The target is an SRPBCC family protein from Paracoccaceae.

Target sequence: MKMHFTQPVDAPPAQVFTRLDNIEGLVAELADDRMSLTPLEPGQWAVVLHLKDHARNGTLHLAAREVGTPYCLTGHVDGLELTAVVSVLSDDDAGPSAMDVSLALAAHTLRSRVMLAGLTVTQGHLHTRLASRLAAFAKRIEERGD

Starting minibinder sequence: MSIAFELFRDRLERAARLAKSNPRSRSRALRYIERQVAAFRAGRFGPFSPEEQRRLRPLAERYAALLEARRR

The two are predicted to dock like this:
Amino acid sequence: MKMHFTQPVDAPPAQVFTRLDNIEGLVAELADDRMSLTPLEPGQWAVVLHLKDHARNGTLHLAAREVGTPYCLTGHVDGLELTAVVSVLSDDDAGPSAMDVSLALAAHTLRSRVMLAGLTVTQGHLHTRLASRLAAFAKRIEERGD
Amino acid sequence: MSIAFELFRDRLERAARLAKSNPRSRSRALRYIERQVAAFRAGRFGPFSPEEQRRLRPLAERYAALLEARRR
Repeated sequence: MKMHFTQPVDAPPAQVFTRLDNIEGLVAELADDRMSLTPLEPGQWAVVLHLKDHARNGTLHLAAREVGTPYCLTGHVDGLELTAVVSVLSDDDAGPSAMDVSLALAAHTLRSRVMLAGLTVTQGHLHTRLASRLAAFAKRIEERGD
Repeated sequence: MSIAFELFRDRLERAARLAKSNPRSRSRALRYIERQVAAFRAGRFGPFSPEEQRRLRPLAERYAALLEARRR
């Protein structure tokens, strides 16, 4: 299952890069009543995901990034793999910018295939939810001004 | 090939299409491509395996030619 988002950010690309490069603080801010994140190492978190009556354990990993390459996030929960590639777009160094997010979900076990099938049936709701979180993150970038 | 490789390749291909055909997105697409070609030339495709980097090399070279054509 693949999804794509383009989120405008009313800020210079340097400001967006600065926030994304300090993503460990941001990852902690993404936690909510369904998902908790606990730092393990730089660029790695333990994830607890609450789906209905079940807690599911996993990990989230941010690949080491070199200047000029996109941000690569991978997550694993119960044989379900999440992959996200985040790029920063702009016409120039003054902005405005956009975050371009490509996201894929893959299932590696029978149980995760059932989970993925359920997510696929509700993909429209999932897309709207993720778009809202991305928009909220964009607003935080605009407000910080680092 | 990793999923990250596939998503990145697809993103590059989209940028190339926009650079060729969409005037409103052309500047962003070309700037994105320019950043990726610069990273390739500096040897900074480090998140990808050597095999994945070999697959990206012909794409980066094609996109570098696109940038040169646009400057003429």

Every structure described here, and every gain, loss or lack of effect, is a computed estimate rather than a measurement.

The first round changes the binder's R14->A, in helix 1, and is expected to reduce affinity. The arginine lies against the target's H4 and hydrogen-bonds to it. Alanine has neither the reach nor the polar groups to do this, a plausible cause of the loss, although the variant's placement is too uncertain to show its contacts. The starting sequence remains the working design.

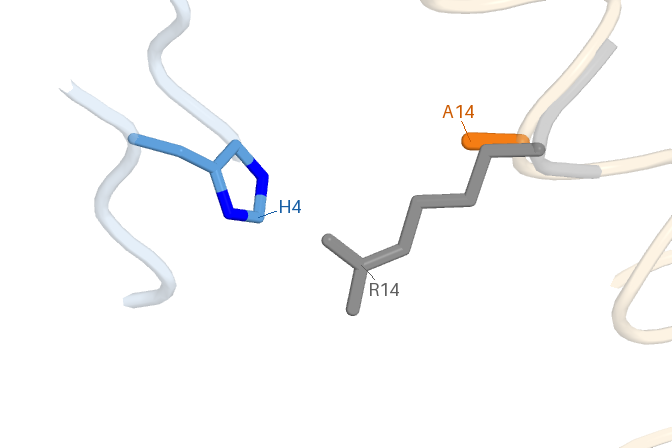
R14->A laid onto the earlier design's pose, with the old side chain gray, the new one orange and the target's H4 blue. Only one of the repeated predictions is pictured each time, with dashes for its possible hydrogen bonds; the text goes by what most predictions agree on, which may be fewer bonds.

R14->Q, at the same position, is also a predicted loss. Glutamine can form hydrogen bonds, yet no reliable binding arrangement emerges to show it meeting the target's H4. Polarity alone seems insufficient here, which points to arginine's length or positive charge.

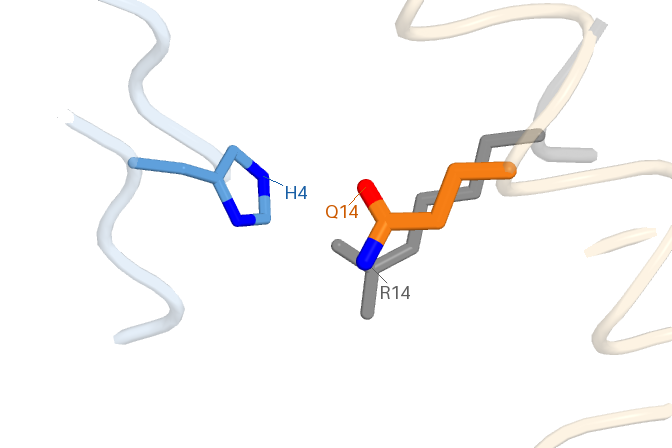
R14->Q beside the target's H4.

In helix 2, R28->L is strongly disfavored by the calculation. The arginine rests on the target's L89 and S90, forms a salt bridge with D91 and hydrogen-bonds to the backbone of P96. Leucine offers only hydrocarbon, so losing the polar contacts may be the problem, but the variant cannot be placed with confidence.

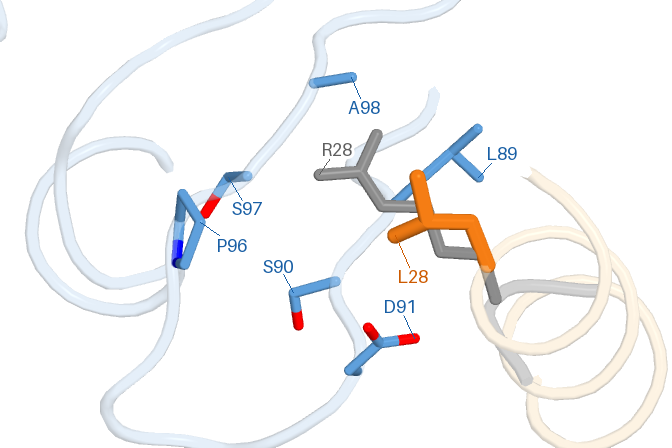
R28->L near the target's L89, S90, D91 and P96.

Farther along helix 2, R35->K is predicted to be harmful. The arginine touches the target's F17, while the lysine variant has no dependable position on the target. Both side chains are positive, so arginine's longer reach or flat guanidinium group may matter in this version of the binder.

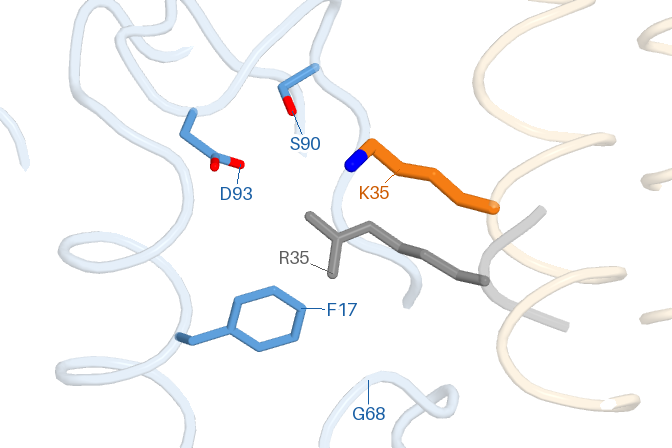
R35->K with the target's F17, G68, S90 and D93.

Back in helix 1, R11->Q is expected to enhance affinity greatly. The arginine lies against the target's D100 and forms a salt bridge with it. Glutamine instead hydrogen-bonds to the backbone of the target's V85 and D100 and to the side chains of S87 and S102, while nestling against S102. An amide both donates and accepts hydrogen bonds, which probably suits these serine-bearing strands better than a long, charged side chain.

Elsewhere, the binder's R28 and R35 gain hydrogen bonds to the target's D91 and V88, respectively, and the binder's P47 meets the target's A63. Giving up a salt bridge can thus be worthwhile when the replacement fits its surroundings. The working design now carries Q11.

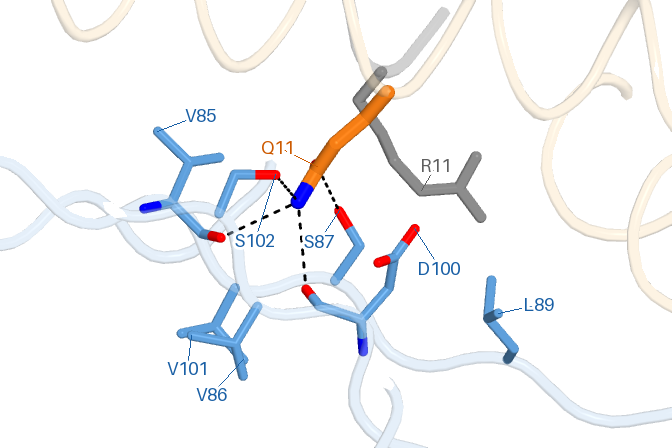
R11->Q among the target's V85, S87, D100 and S102.

The helix 2 change S27->R is predicted to be harmless, with no benefit either. Both residues hydrogen-bond to the backbone of the target's D91, and arginine also leans against that residue. No salt bridge appears, a reminder that opposite charges need not pair just because they are close. The working design keeps serine.

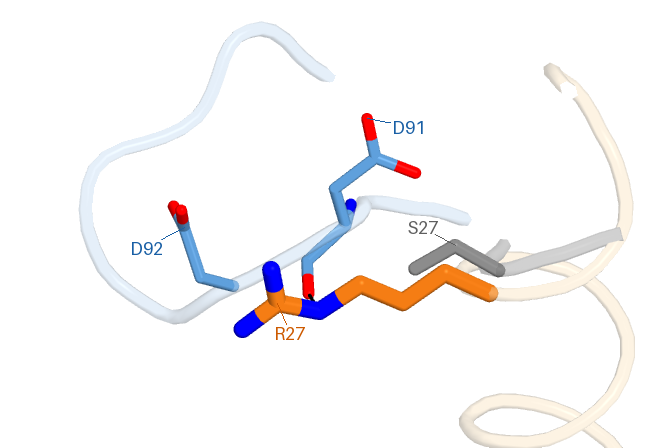
S27->R next to the target's D91 and D92.

With R14->Y in helix 1, the result is a predicted loss. In the working design, R14 has a salt bridge to the target's D100 as well as its packing and hydrogen bond with H4. Tyrosine preserves only the packing on H4. Like alanine and glutamine it is uncharged, strengthening the inference that this position needs a positive side chain.

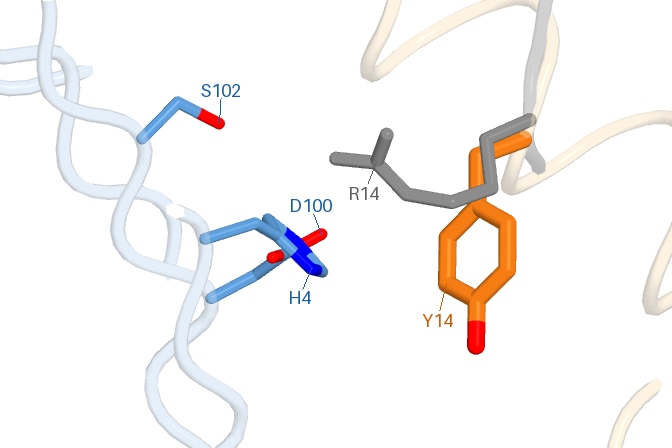
R14->Y with the target's H4, D100 and S102.

The calculation disfavors R28->Q in helix 2. Glutamine still lies on the target's L89 and S90, and its backbone still hydrogen-bonds to D91, but arginine's salt bridge and packing with D91 disappear. As with leucine, the cost plausibly comes from removing a charge that is paired with the target.

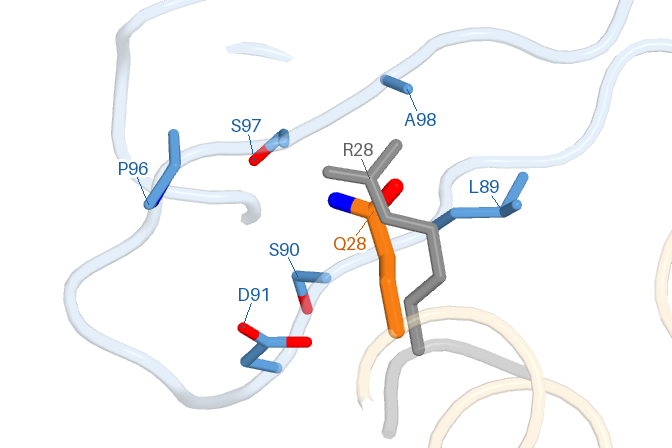
R28->Q alongside the target's L89, S90 and D91.

R35->Q, also in helix 2, leaves predicted affinity about where it was. Here the arginine touches the target's F17 and G68 and hydrogen-bonds to the backbone of V88, whereas glutamine makes no lasting contact. Meanwhile, the binder's loop residue F45 settles on the target's T69 and P70. That may compensate, or Q11 may have made R35 less important. The change is not kept.

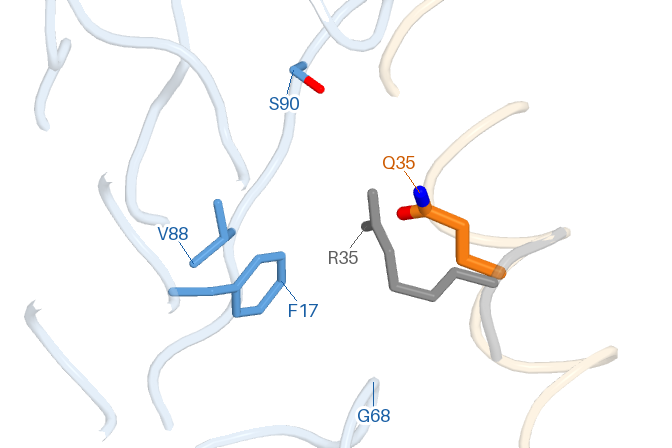
R35->Q near the target's F17, G68, V88 and S90.

In the binder's loop after helix 2, P47->Q brings a predicted gain. Proline sits against the target's A63 and C72, while glutamine hydrogen-bonds to T69 and the backbone of P70. Loops often leave backbone groups available for bonding, and an amide can engage them as proline's ring cannot, which likely accounts for the improvement.

Other contacts shift too. The binder's F8 reaches the target's V85, and its S27 hydrogen-bonds to the side chain of the target's D91. The binder's R28 loses its salt bridge with that aspartate and gains contact with the target's A98. Q47 joins Q11 in the working design.

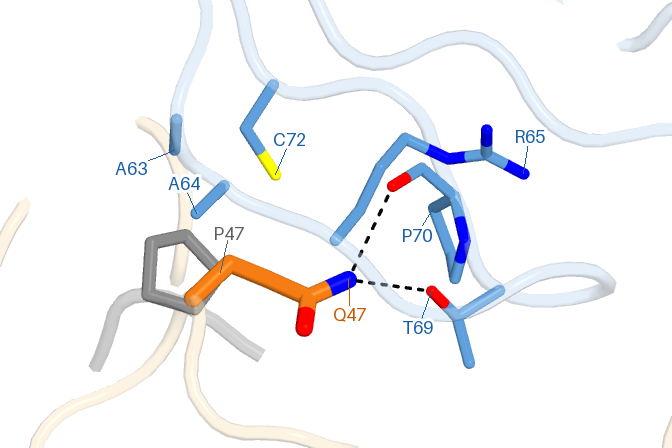
P47->Q with the target's A63, T69, P70 and C72.

The next round, R28->M in helix 2, is neutral in the calculation. Methionine covers the target's L89 and S90 as arginine does, though it misses A98. Leucine and glutamine each replaced an arginine that was paired with the target's D91, and that pairing is now absent, so the charge may have become dispensable. Methionine might also simply fit better, and the differing backgrounds leave both readings open. R28 stays.

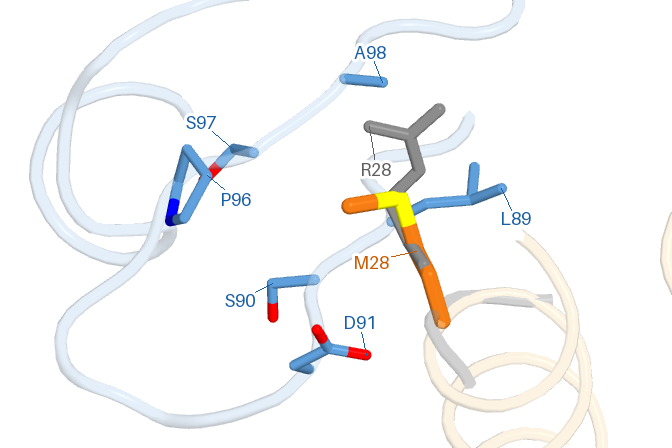
R28->M beside the target's L89, S90 and A98.

D10->M in helix 1 is expected to make little difference to affinity. Aspartate's salt bridge with the target's K2 gives way to methionine packing against the same lysine. The binder's E6 also loses its bridge to K2, while its R31 gains one with the target's D93. These exchanges may roughly cancel, and D10 is retained.

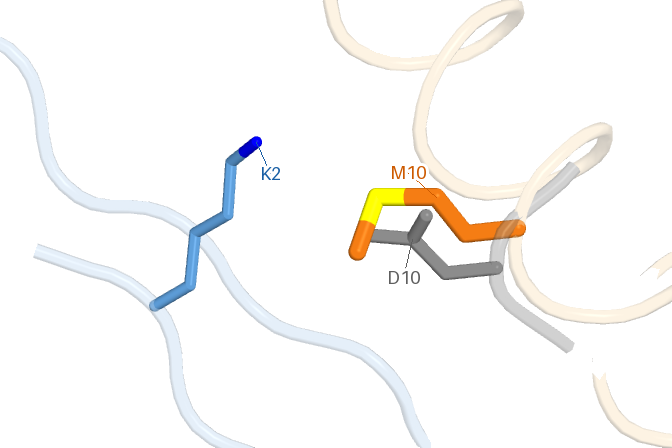
D10->M next to the target's K2.

A turn earlier in helix 1, L7->M is expected to reduce affinity. Leucine lies across the target's strands, touching K2, T83, V85, S102, L103 and A104. Methionine keeps most of this patch, exchanging K2 for A84. However, the binder's E6 and D10 lose their salt bridges to the target's K2, and its F8 parts from the target's V85. Leucine's shape may seat the helix so that its neighbors can make their own contacts.

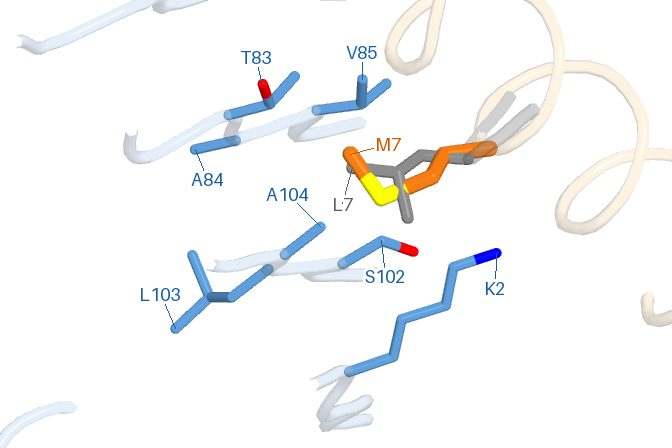
L7->M among the target's K2, T83, A84, V85, S102 and A104.

L7->I produces a large predicted loss. Of leucine's partners on the target, isoleucine reaches only T83 and V85, and the same contacts made by the binder's E6, F8 and D10 vanish again. Isoleucine branches closer to the backbone, which probably stops it from extending across to the target's S102, L103 and A104. Equal size and similar hydrophobicity do not make side chains interchangeable.

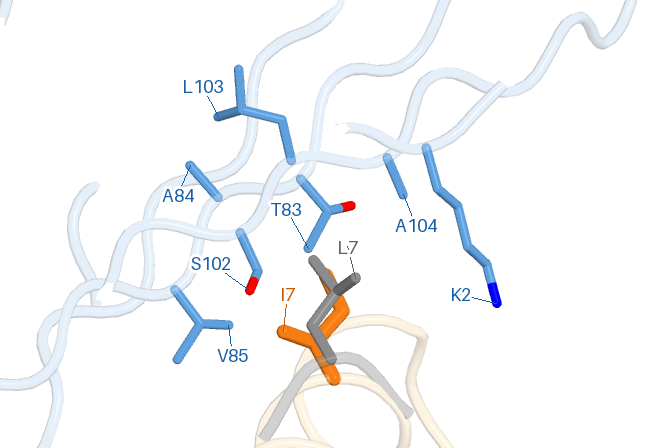
L7->I with the target's K2, T83, V85, S102, L103 and A104.

Near the start of helix 1, I3->V is predicted to be harmless. Either side chain rests on the target's T83, suggesting that a smaller branched residue is enough for this contact. With nothing gained, the working design keeps isoleucine.

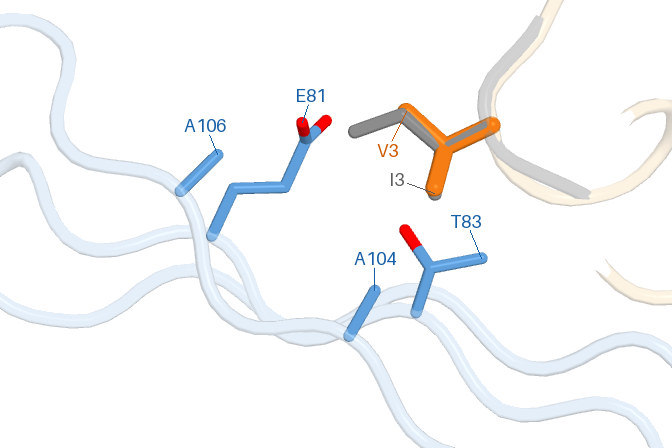
I3->V near the target's E81, T83, A104 and A106.

The calculation is indifferent to R14->K in helix 1. Arginine at this stage touches the target's H4, hydrogen-bonds to S102 and pairs with D100. Lysine trades the H4 and S102 contacts for a hydrogen bond to the target's T6, but preserves the salt bridge. Since alanine, glutamine and tyrosine are all disfavored, a positive charge on a long side chain looks like the common requirement. The change is not carried forward.

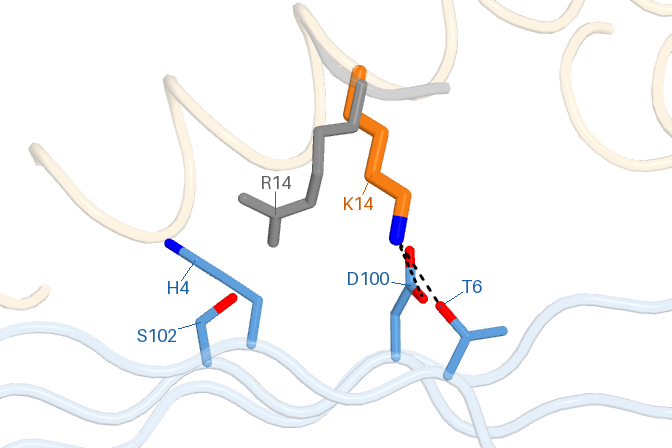
R14->K with the target's H4, T6, D100 and S102.

In helix 2, Y32->R is predicted to be very harmful. Tyrosine lies over the target's S87 and L89 and hydrogen-bonds to S87, while arginine retains only the contact with L89. The binder's Q11 also loses its packing against the target's V85, and its R14 no longer bonds to the target's S102. A restored salt bridge between the binder's R28 and the target's D91 does not make up the difference. The rigid, hydroxyl-tipped ring probably both fits this surface and supports the nearby helix 1 contacts.

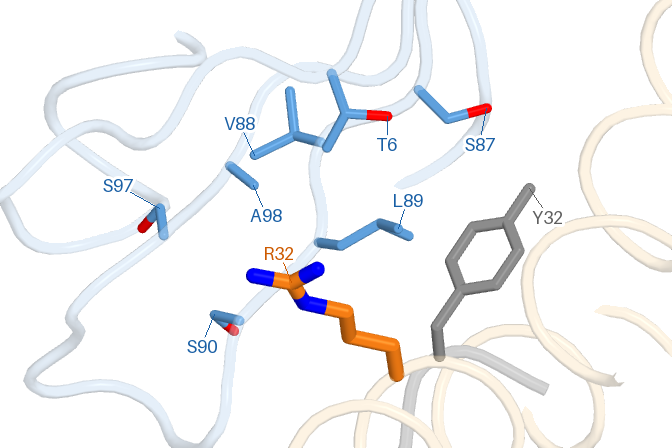
Y32->R beside the target's S87, V88 and L89.

L67->I, in helix 3, has no appreciable predicted effect. Neither residue is in sustained contact with the target, and only minor packing shifts appear elsewhere. The substitution that is so costly at the binder's position 7 is presumably tolerated here because it lies outside the interface. L67 remains.

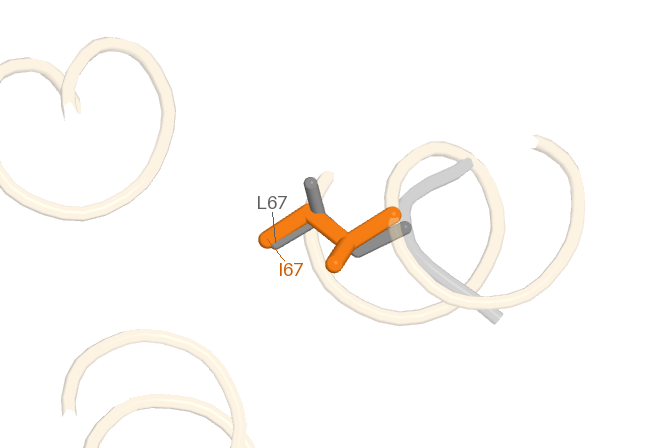
L67->I, with no target residue near enough to be drawn.

R35->K in helix 2, now tried with Q11 and Q47 present, is predicted to be harmless. Arginine in this design hydrogen-bonds to the side chain and backbone of the target's S90, while lysine finds no regular partner. The binder's R31 picks up a hydrogen bond to the target's S90 and a salt bridge with D93, perhaps filling the gap. The same change is a predicted loss in the starting design, so its effect depends on the rest of the binder. It is not adopted.

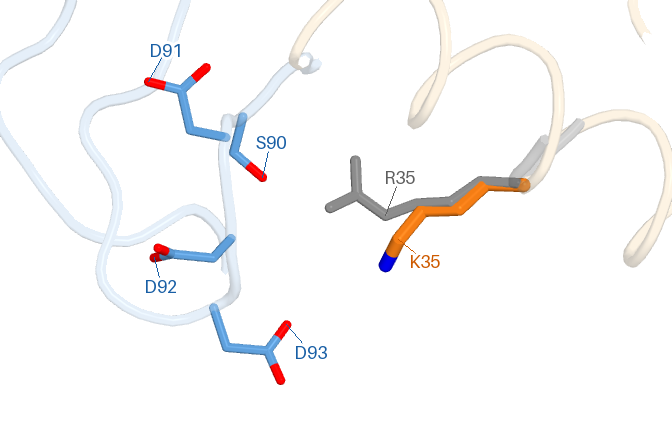
R35->K near the target's S90, D91, D92 and D93.

The best design overall carries R11->Q and P47->Q. Its interface is modelled with confidence, and the calculation favors it by a large margin over the start.

Final sequence: MSIAFELFRDQLERAARLAKSNPRSRSRALRYIERQVAAFRAGRFGQFSPEEQRRLRPLAERYAALLEARRR

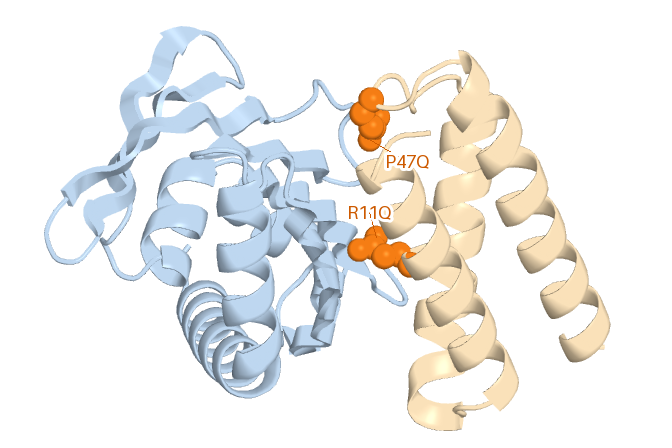
The whole final complex, with the target pale blue, the binder pale orange and the side chains from R11->Q and P47->Q as orange spheres.

The predictions favor a binder that meets the target's strands through positions 7, 11, 14 and 32. They prefer leucine at 7 to span the target's patch around T83, V85 and A104, and glutamine at 11 to hydrogen-bond with the target's S87, S102 and neighboring backbone. Position 14 calls for arginine or lysine near the target's D100, and position 32 for tyrosine over the target's S87 and L89. Glutamine at 47 adds hydrogen bonds to the target's loop at T69 and P70.

The binder's positions 3, 10, 27 and 67 accept the replacements tried, without predicted benefit. Once Q11 and Q47 are present, methionine at 28 and lysine at 35 are also tolerated. The calculations advise against isoleucine or methionine at 7, an uncharged residue at 14, arginine at 11 or 32, and removing the charge at 28 while it is paired with the target's D91.